# Refining a minibinder against a DUF1826 domain

The surface this binder covers is a mostly helical face of a DUF1826 domain-containing protein from Alphaproteobacteria. Nonpolar side chains run along it, with charged and polar ones around the edges.

Target sequence: MRDHGMTLASGVARGDRPAILHHVTAPGQAAAIWQRPRDPGFADWIDGLAPESLPQTRCYCTAARAREMAQAACAAAGLSAGPERDMLCGDIGALSALFAQVMRRSALHLRLDVVRDAACRKFHLDHVPARLLCSYRGSGTEYGLGRGRGDPLSVRRMATGDAGIFRGALWPGDEMSALVHRSPPIVGPGETRLLLVLDVLEAGQGGA

Starting binder, 66 residues: GKALLQLRYNFFKTAHEVFIVLIENADDEFANDEEQRAKFKEAAEQVKESPENIIEALEEYLKEQQ

A model of the two together, with the target as the first chain:
Amino acid sequence: MRDHGMTLASGVARGDRPAILHHVTAPGQAAAIWQRPRDPGFADWIDGLAPESLPQTRCYCTAARAREMAQAACAAAGLSAGPERDMLCGDIGALSALFAQVMRRSALHLRLDVVRDAACRKFHLDHVPARLLCSYRGSGTEYGLGRGRGDPLSVRRMATGDAGIFRGALWPGDEMSALVHRSPPIVGPGETRLLLVLDVLEAGQGGA
Amino acid sequence: GKALLQLRYNFFKTAHEVFIVLIENADDEFANDEEQRAKFKEAAEQVKESPENIIEALEEYLKEQQ
């Protein structure tokens, strides 16, 4: 579908292997989602933490330092070192490495957000080249094909633990993403989400 | 105990898959240097056999991509 000489990208590539994330660069794709069942031991641990013990951070870092940033956030939240903490921080490192490779950029903005509010957000297209999203706890990101300024008719949701790369408004080239996303509304009282957000920086943001 | 060992094993297996993807999709200069590719593929297999080091191998790879 063309829009004023631009081609719209509307595809969503899904798979159970990390290589699927590279598919976000294929013509016509707006997102790629790596579908990952949660490790039961990790799920018990992260779902069982008091919300005030969940790690949170917002920082600029290279992909090579993302695990270290996550470790610092865990320590600041009072979490003891251990295999579940190692798994969380290692996964953030692995996702950061994959995202940096897909985007050919080492500099990232990393957010680990603890979300407890019930506010329903509008569907949107991020004003970045691309964004990686993963909910380690709680409901996953909702997405669908936009209809100009209206909400999508069909809404899909990432499973907890899935990792997705979504093209943003600043994606290079002549394709514009037709895929919009949002944080889901809270599905139950007391739900707490732990959301990883990775953004690549524009050339001027990394000191270029 | 044994549950903790299984958790670490599952994590390392996933991290090994990620490392192989990173090597296979490396920049053209790295991808075309057969000796260097072989060294990193062998390192990936050694890390699989010694899973406690896979995170460090991943980070060293990322530093070389800067």

At the outset, the binder's helix 1 lies along the target from P83 and M87, past W34, to P18 and L98. A binder loop reaches target R104, and helix 3 covers target A63, A64 and R67.

Plausible as they may seem, all structures and binding effects here are computed, and none is measured. Each round mutates the binder and compares it with the baseline, the best design so far.

## Round 1: F11Q

The predicted binding outlook for F11Q is neutral. In helix 1, F11 rests against target M87 and G90. Glutamine keeps M87, gives up G90 and hydrogen-bonds to the backbone of target D86. The polar bond may offset the lost ring packing, and the baseline stays as it is.

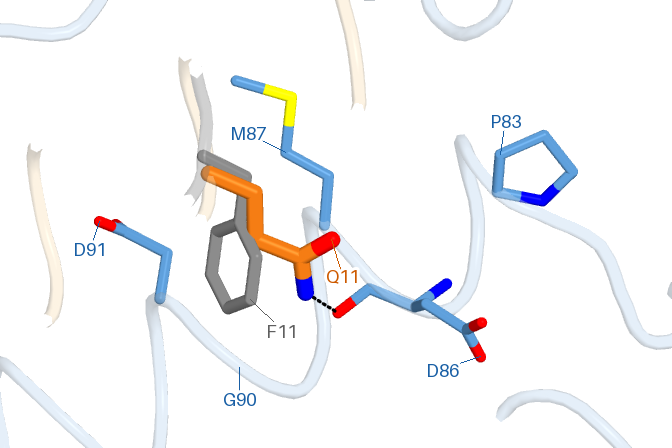
F11Q near target D86, M87 and G90, with the old side chain gray, the new one orange and target residues blue. These views use one predicted model apiece and draw its polar contacts as dashes; the text follows the consensus of the predictions, so the two can differ.

## Round 2: Q36H

The computed verdict on Q36H is improved binding. Neither side chain holds a steady target contact from this helix 3 position. Elsewhere, binder L7 gains target F42 and binder F11 gains target D86, so the benefit may be indirect. H36 joins the baseline.

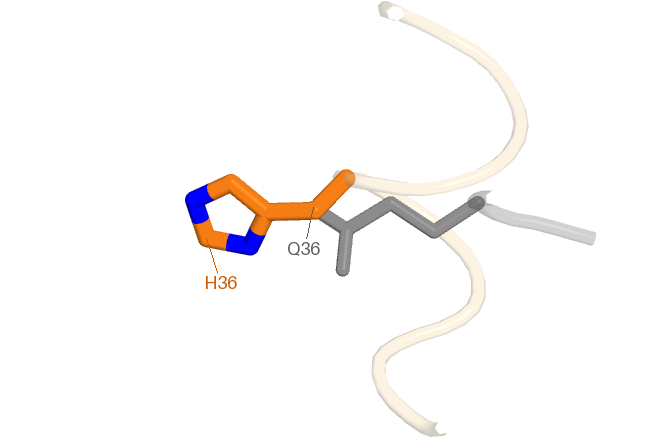
Q36H, with no target residue close enough to draw.

## Round 3: Q6I

The Q6I variant is expected to bind less tightly than the baseline. Both side chains only graze target D39 from helix 1, so the contacts leave the loss unexplained. Glutamine may simply suit the edge of an acidic site better than isoleucine does. Q6 stays.

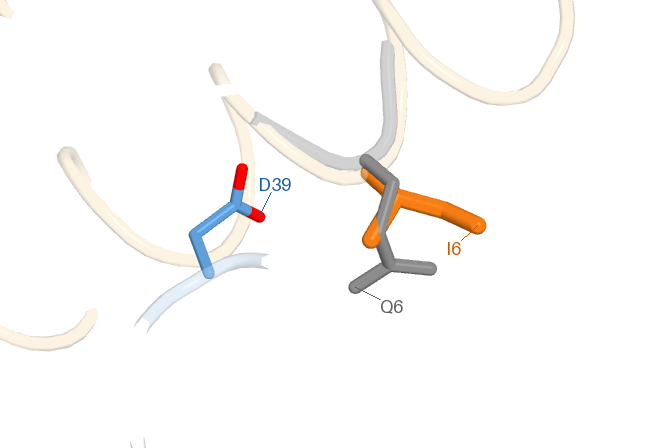
Q6I beside target D39.

## Round 4: V21I and L62A

V21I with L62A appears, in the model, to impair binding severely. Before mutation, V21 in helix 1 meets target P18, A19 and L98, while L62 in helix 3 covers target A63, A64 and A97. The variant has no reliable placement on the target. Crowding at 21 or lost packing at 62 could be responsible, and neither mutation is kept.

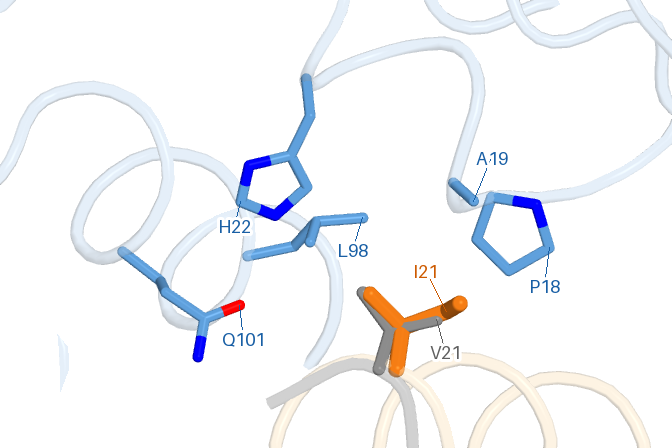
V21I among target P18, A19, H22, L98 and Q101.

## Round 5: V18I

V18I is predicted to leave the binder much less sticky toward the target. V18 sits in a nonpolar patch formed by target P18, W34, A94 and L98. Isoleucine adds just one carbon, yet no dependable complex emerges. The extra bulk may be hard to accommodate in this particular design, so V18 stays.

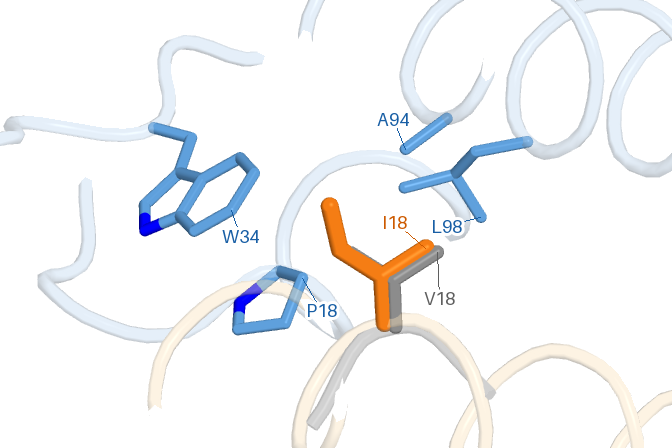
V18I among target P18, W34, A94 and L98.

## Round 6: A38E and K39A

My reading of the prediction is that A38E with K39A strengthens binding. Neither helix 3 position contacts the target steadily, before or after. The pair makes the binder more negative, which might suit the nearby target arginines, but the contacts offer no direct explanation. Both mutations enter the baseline.

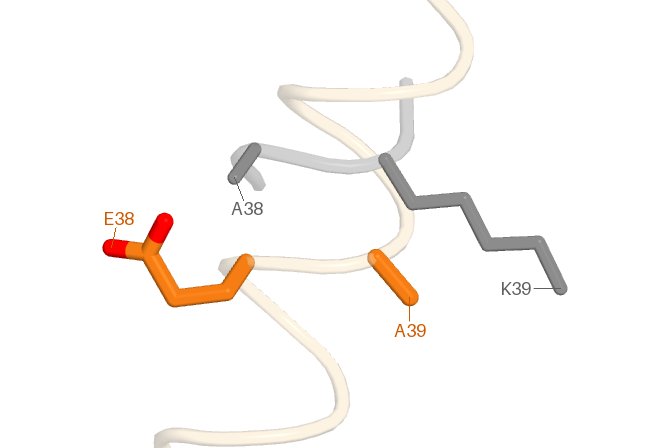
A38E and K39A, with the old binder laid onto the new pose and no target residue close enough to draw.

## Round 7: L7F and F11I

For L7F with F11I, the predicted outlook is strongly negative. L7 nestles among target D39, F42, P83, E84 and M87, and F11 lies on target D86, M87 and G90. Reshaping these neighbors on helix 1 leaves the binder's position uncertain. Either could disturb the fit around M87, and both are dropped.

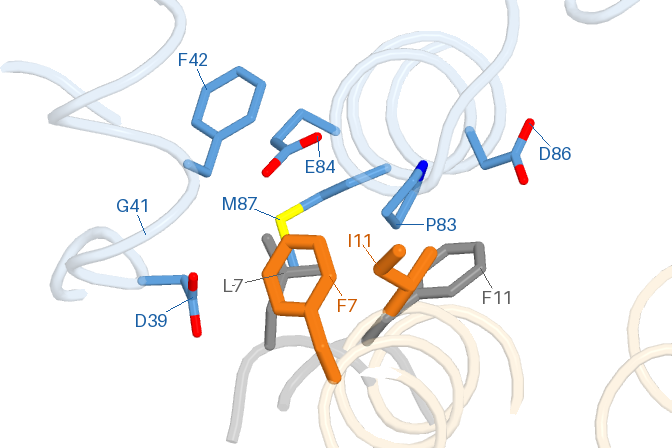
L7F and F11I near target D39, F42, P83, D86 and M87.

## Round 8: L4I and Q6L

The modelled verdict on L4I with Q6L is much worse binding. L4 leans on target P83 and Q6 brushes target D39, but the variant finds no convincing pose. Position 6 again becomes nonpolar, as in round 3, though isoleucine's different branching at 4 could matter too. The baseline is unchanged.

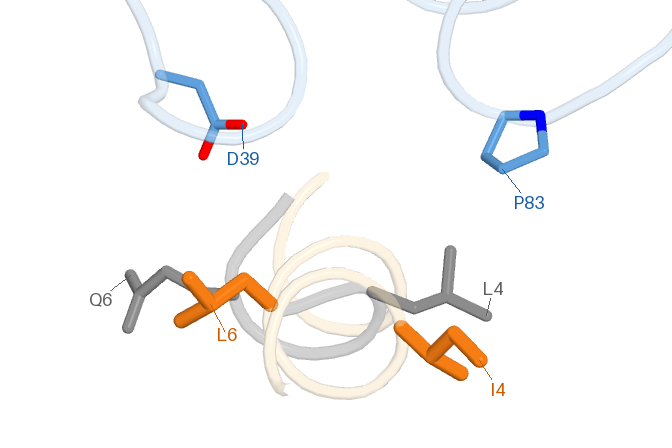
L4I and Q6L near target D39 and P83, with the variant laid onto the earlier design's pose.

## Round 9: D27G

By prediction, the D27G variant should bind far less tightly than the baseline. D27, in the loop after helix 1, forms a salt bridge with target R104. Glycine removes it and may also loosen the loop. Binder F11 loses target D86, and contacts gained by binder E59, Y61 and L62 evidently do not compensate. D27 stays.

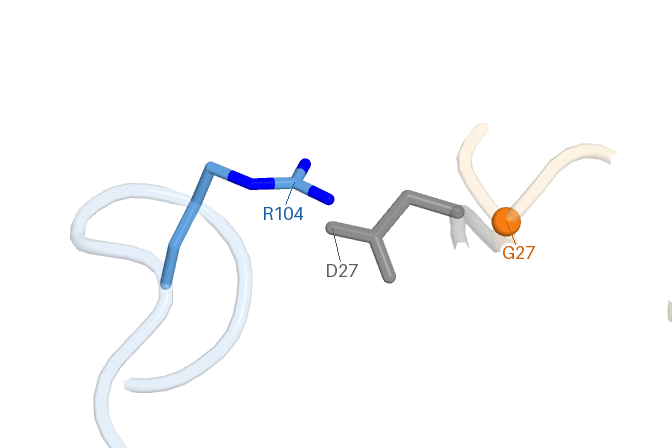
D27G beside target R104.

## Round 10: R8I and D27Y

R8I with D27Y appears to damage predicted binding badly. R8 in helix 1 only skims target P83, whereas D27 pairs with target R104. The variant cannot be placed with confidence. Losing the acid at 27 would fit round 9, but R8I may contribute, and both are discarded.

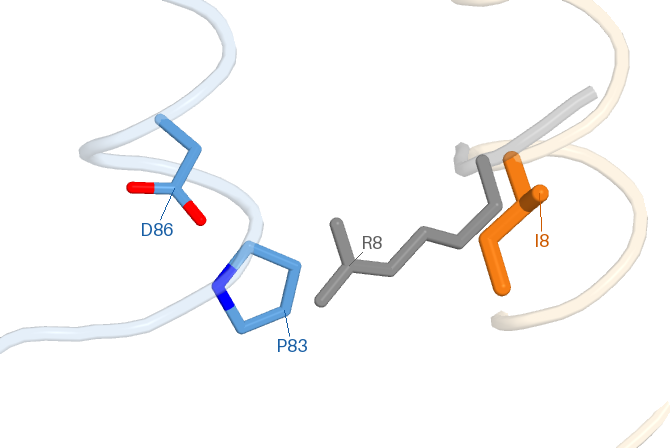
R8I near target P83 and D86.

## Round 11: V18I and F40I

In the model, V18I with F40I makes the binder much stickier toward the target. I18 touches the same target residues as valine did: P18, W34, A94 and L98. Position 40 in helix 3 has no steady target contact either way. Binder Q46 gains target R67, while F11 loses target D86 and V21 loses target L98.

Compare round 5, where V18I alone fares poorly. A smaller residue at 40 may let the binder settle around I18, but the baseline has also acquired E38 and A39 since then, so the cause is not isolated. Both mutations are kept.

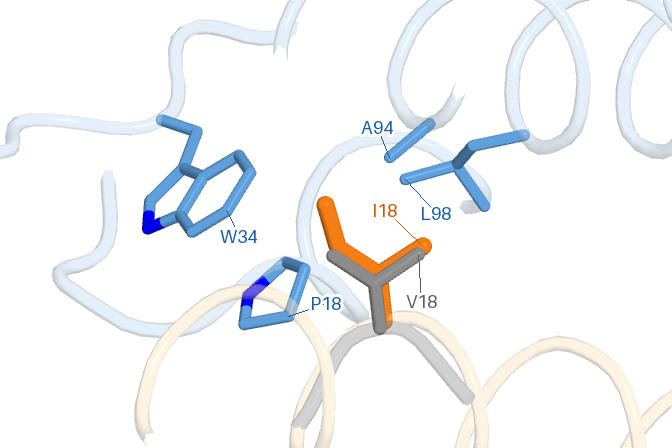
V18I against target P18, W34, A94 and L98.

## Round 12: F11Q and E29D

I take the prediction to mean that F11Q with E29D greatly weakens binding. Q11 again trades target G90 for a hydrogen bond to the D86 backbone. In helix 2, either acid at 29 makes only glancing contact with target R104. Since F11Q is neutral in round 1, the shorter acid or the changed baseline may explain the difference. Neither mutation is adopted.

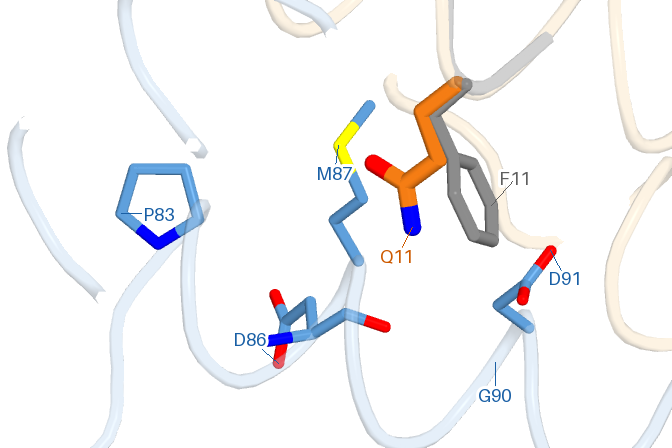
F11Q near target D86, M87 and G90.

## Round 13: L7F and E49R

The computed outlook for L7F with E49R is strongly negative. F7 keeps leucine's target neighbors, but binder R8 loses a salt bridge with target D86. In helix 3, R49 gives up glutamate's faint contact with target R67, and binder Q46 loses R67 too. The ring may nudge helix 1, or the two arginines may repel each other. The baseline stands.

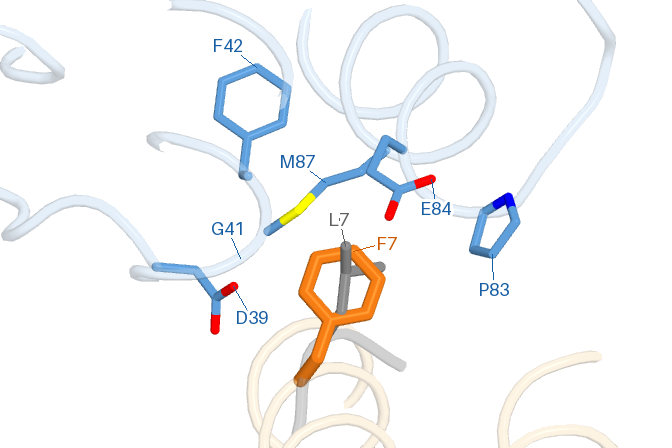
L7F among target D39, F42, P83, E84 and M87.

## Round 14: F30I and E35D

The predicted verdict on F30I with E35D is improved binding. In helix 2, I30 preserves phenylalanine's packing on target Q101 and R104. In helix 3, the shorter D35 leaves target T62 and adds a hydrogen bond to S106, which E35 merely touches. Binder H36 also reaches target A100. This edge may fit more snugly, though neither mutation can be credited alone. Both join the baseline.

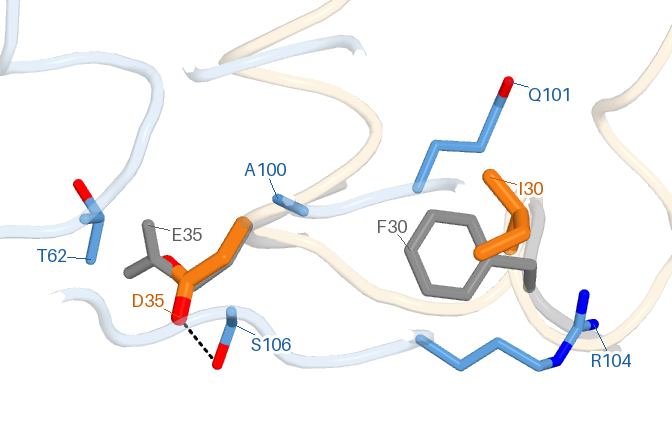
F30I and E35D near target T62, A100, Q101, R104 and S106.

## Round 15: A26L and S50D

The variant with A26L and S50D is expected to bind far less tightly than the baseline. Loop position 26 scarcely meets target Q101 with either side chain, and position 50 in helix 3 stays off the interface. Binder R8 loses its salt bridge with target D86, but the local contacts do not show why. Both mutations are dropped.

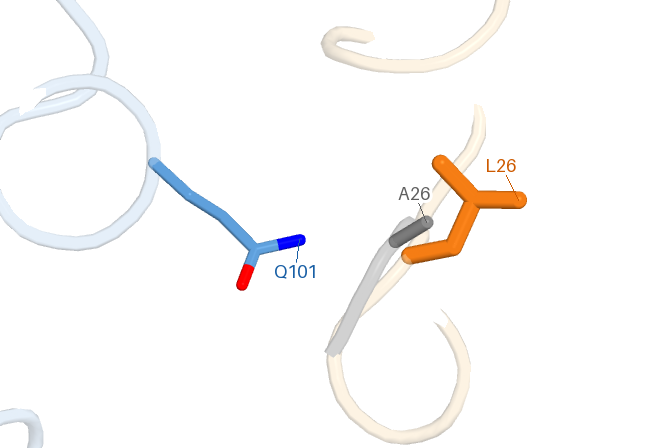
A26L beside target Q101.

## Round 16: A43L

A43L appears to impair binding in the model. A43 in helix 3 has no steady target contact, whereas leucine reaches target A94. Binder I18 already packs there, so the added bulk may crowd the site. A new contact is not necessarily a gain, and A43 stays.

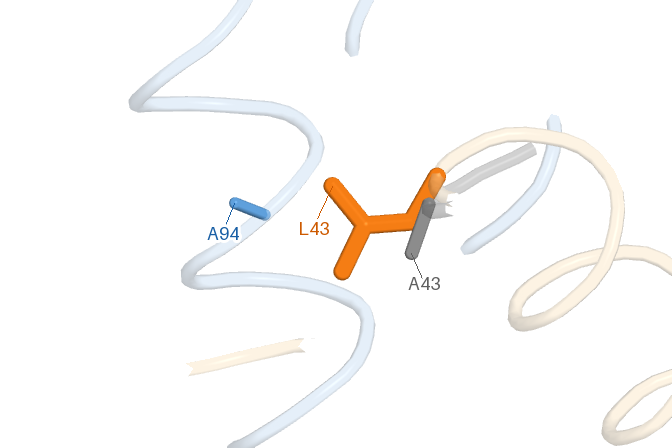
A43L beside target A94.

## The resulting design

The best design comes from round 14 and carries V18I, F30I, E35D, Q36H, A38E, K39A and F40I. It is predicted to bind far better than the start, with a confidently modelled interface.

Final sequence: GKALLQLRYNFFKTAHEIFIVLIENADDEIANDEDHREAIKEAAEQVKESPENIIEALEEYLKEQQ

Helix 3 now engages the target differently. Binder E38 and A39 occupy the site around target A64 that L62 covers at the start, and binder E42 replaces E59 as the salt-bridge partner of target R67.

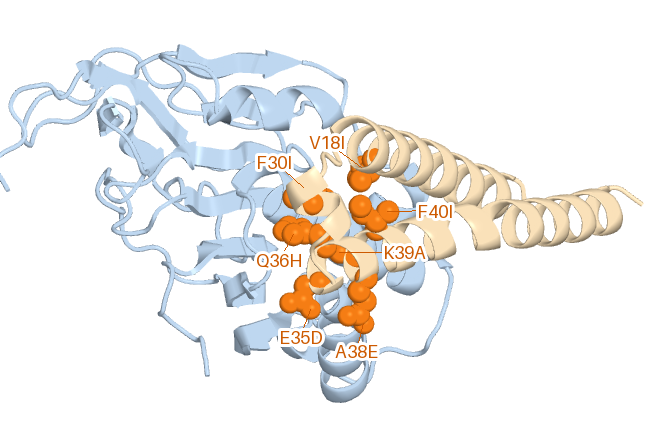
The final complex, with the target pale blue, the binder pale orange and side chains that differ from the start as orange spheres.

## What this target wants

The predictions favor a nonpolar face on binder helix 1: L4 and L7 around target P83, F11 on M87, T14 and I18 on W34, V21 on P18, and L22 on A97 and L98. Size depends on context, since I18 is favored only alongside other mutations.

Around that face, they favor complementary polar groups. The best evidence is for an acid at binder position 27 facing target R104. The final model also pairs binder R8 with target D86, N10 with D39, E29 with R104, D35 with S106 and E42 with R67. Compact I30 and A39, together with H36, fill out this side of the interface.

The predictions argue against removing the acid at 27, making position 6 nonpolar or enlarging A43 to leucine. Phenylalanine at 7 also looks unpromising, although it is only tried in pairs.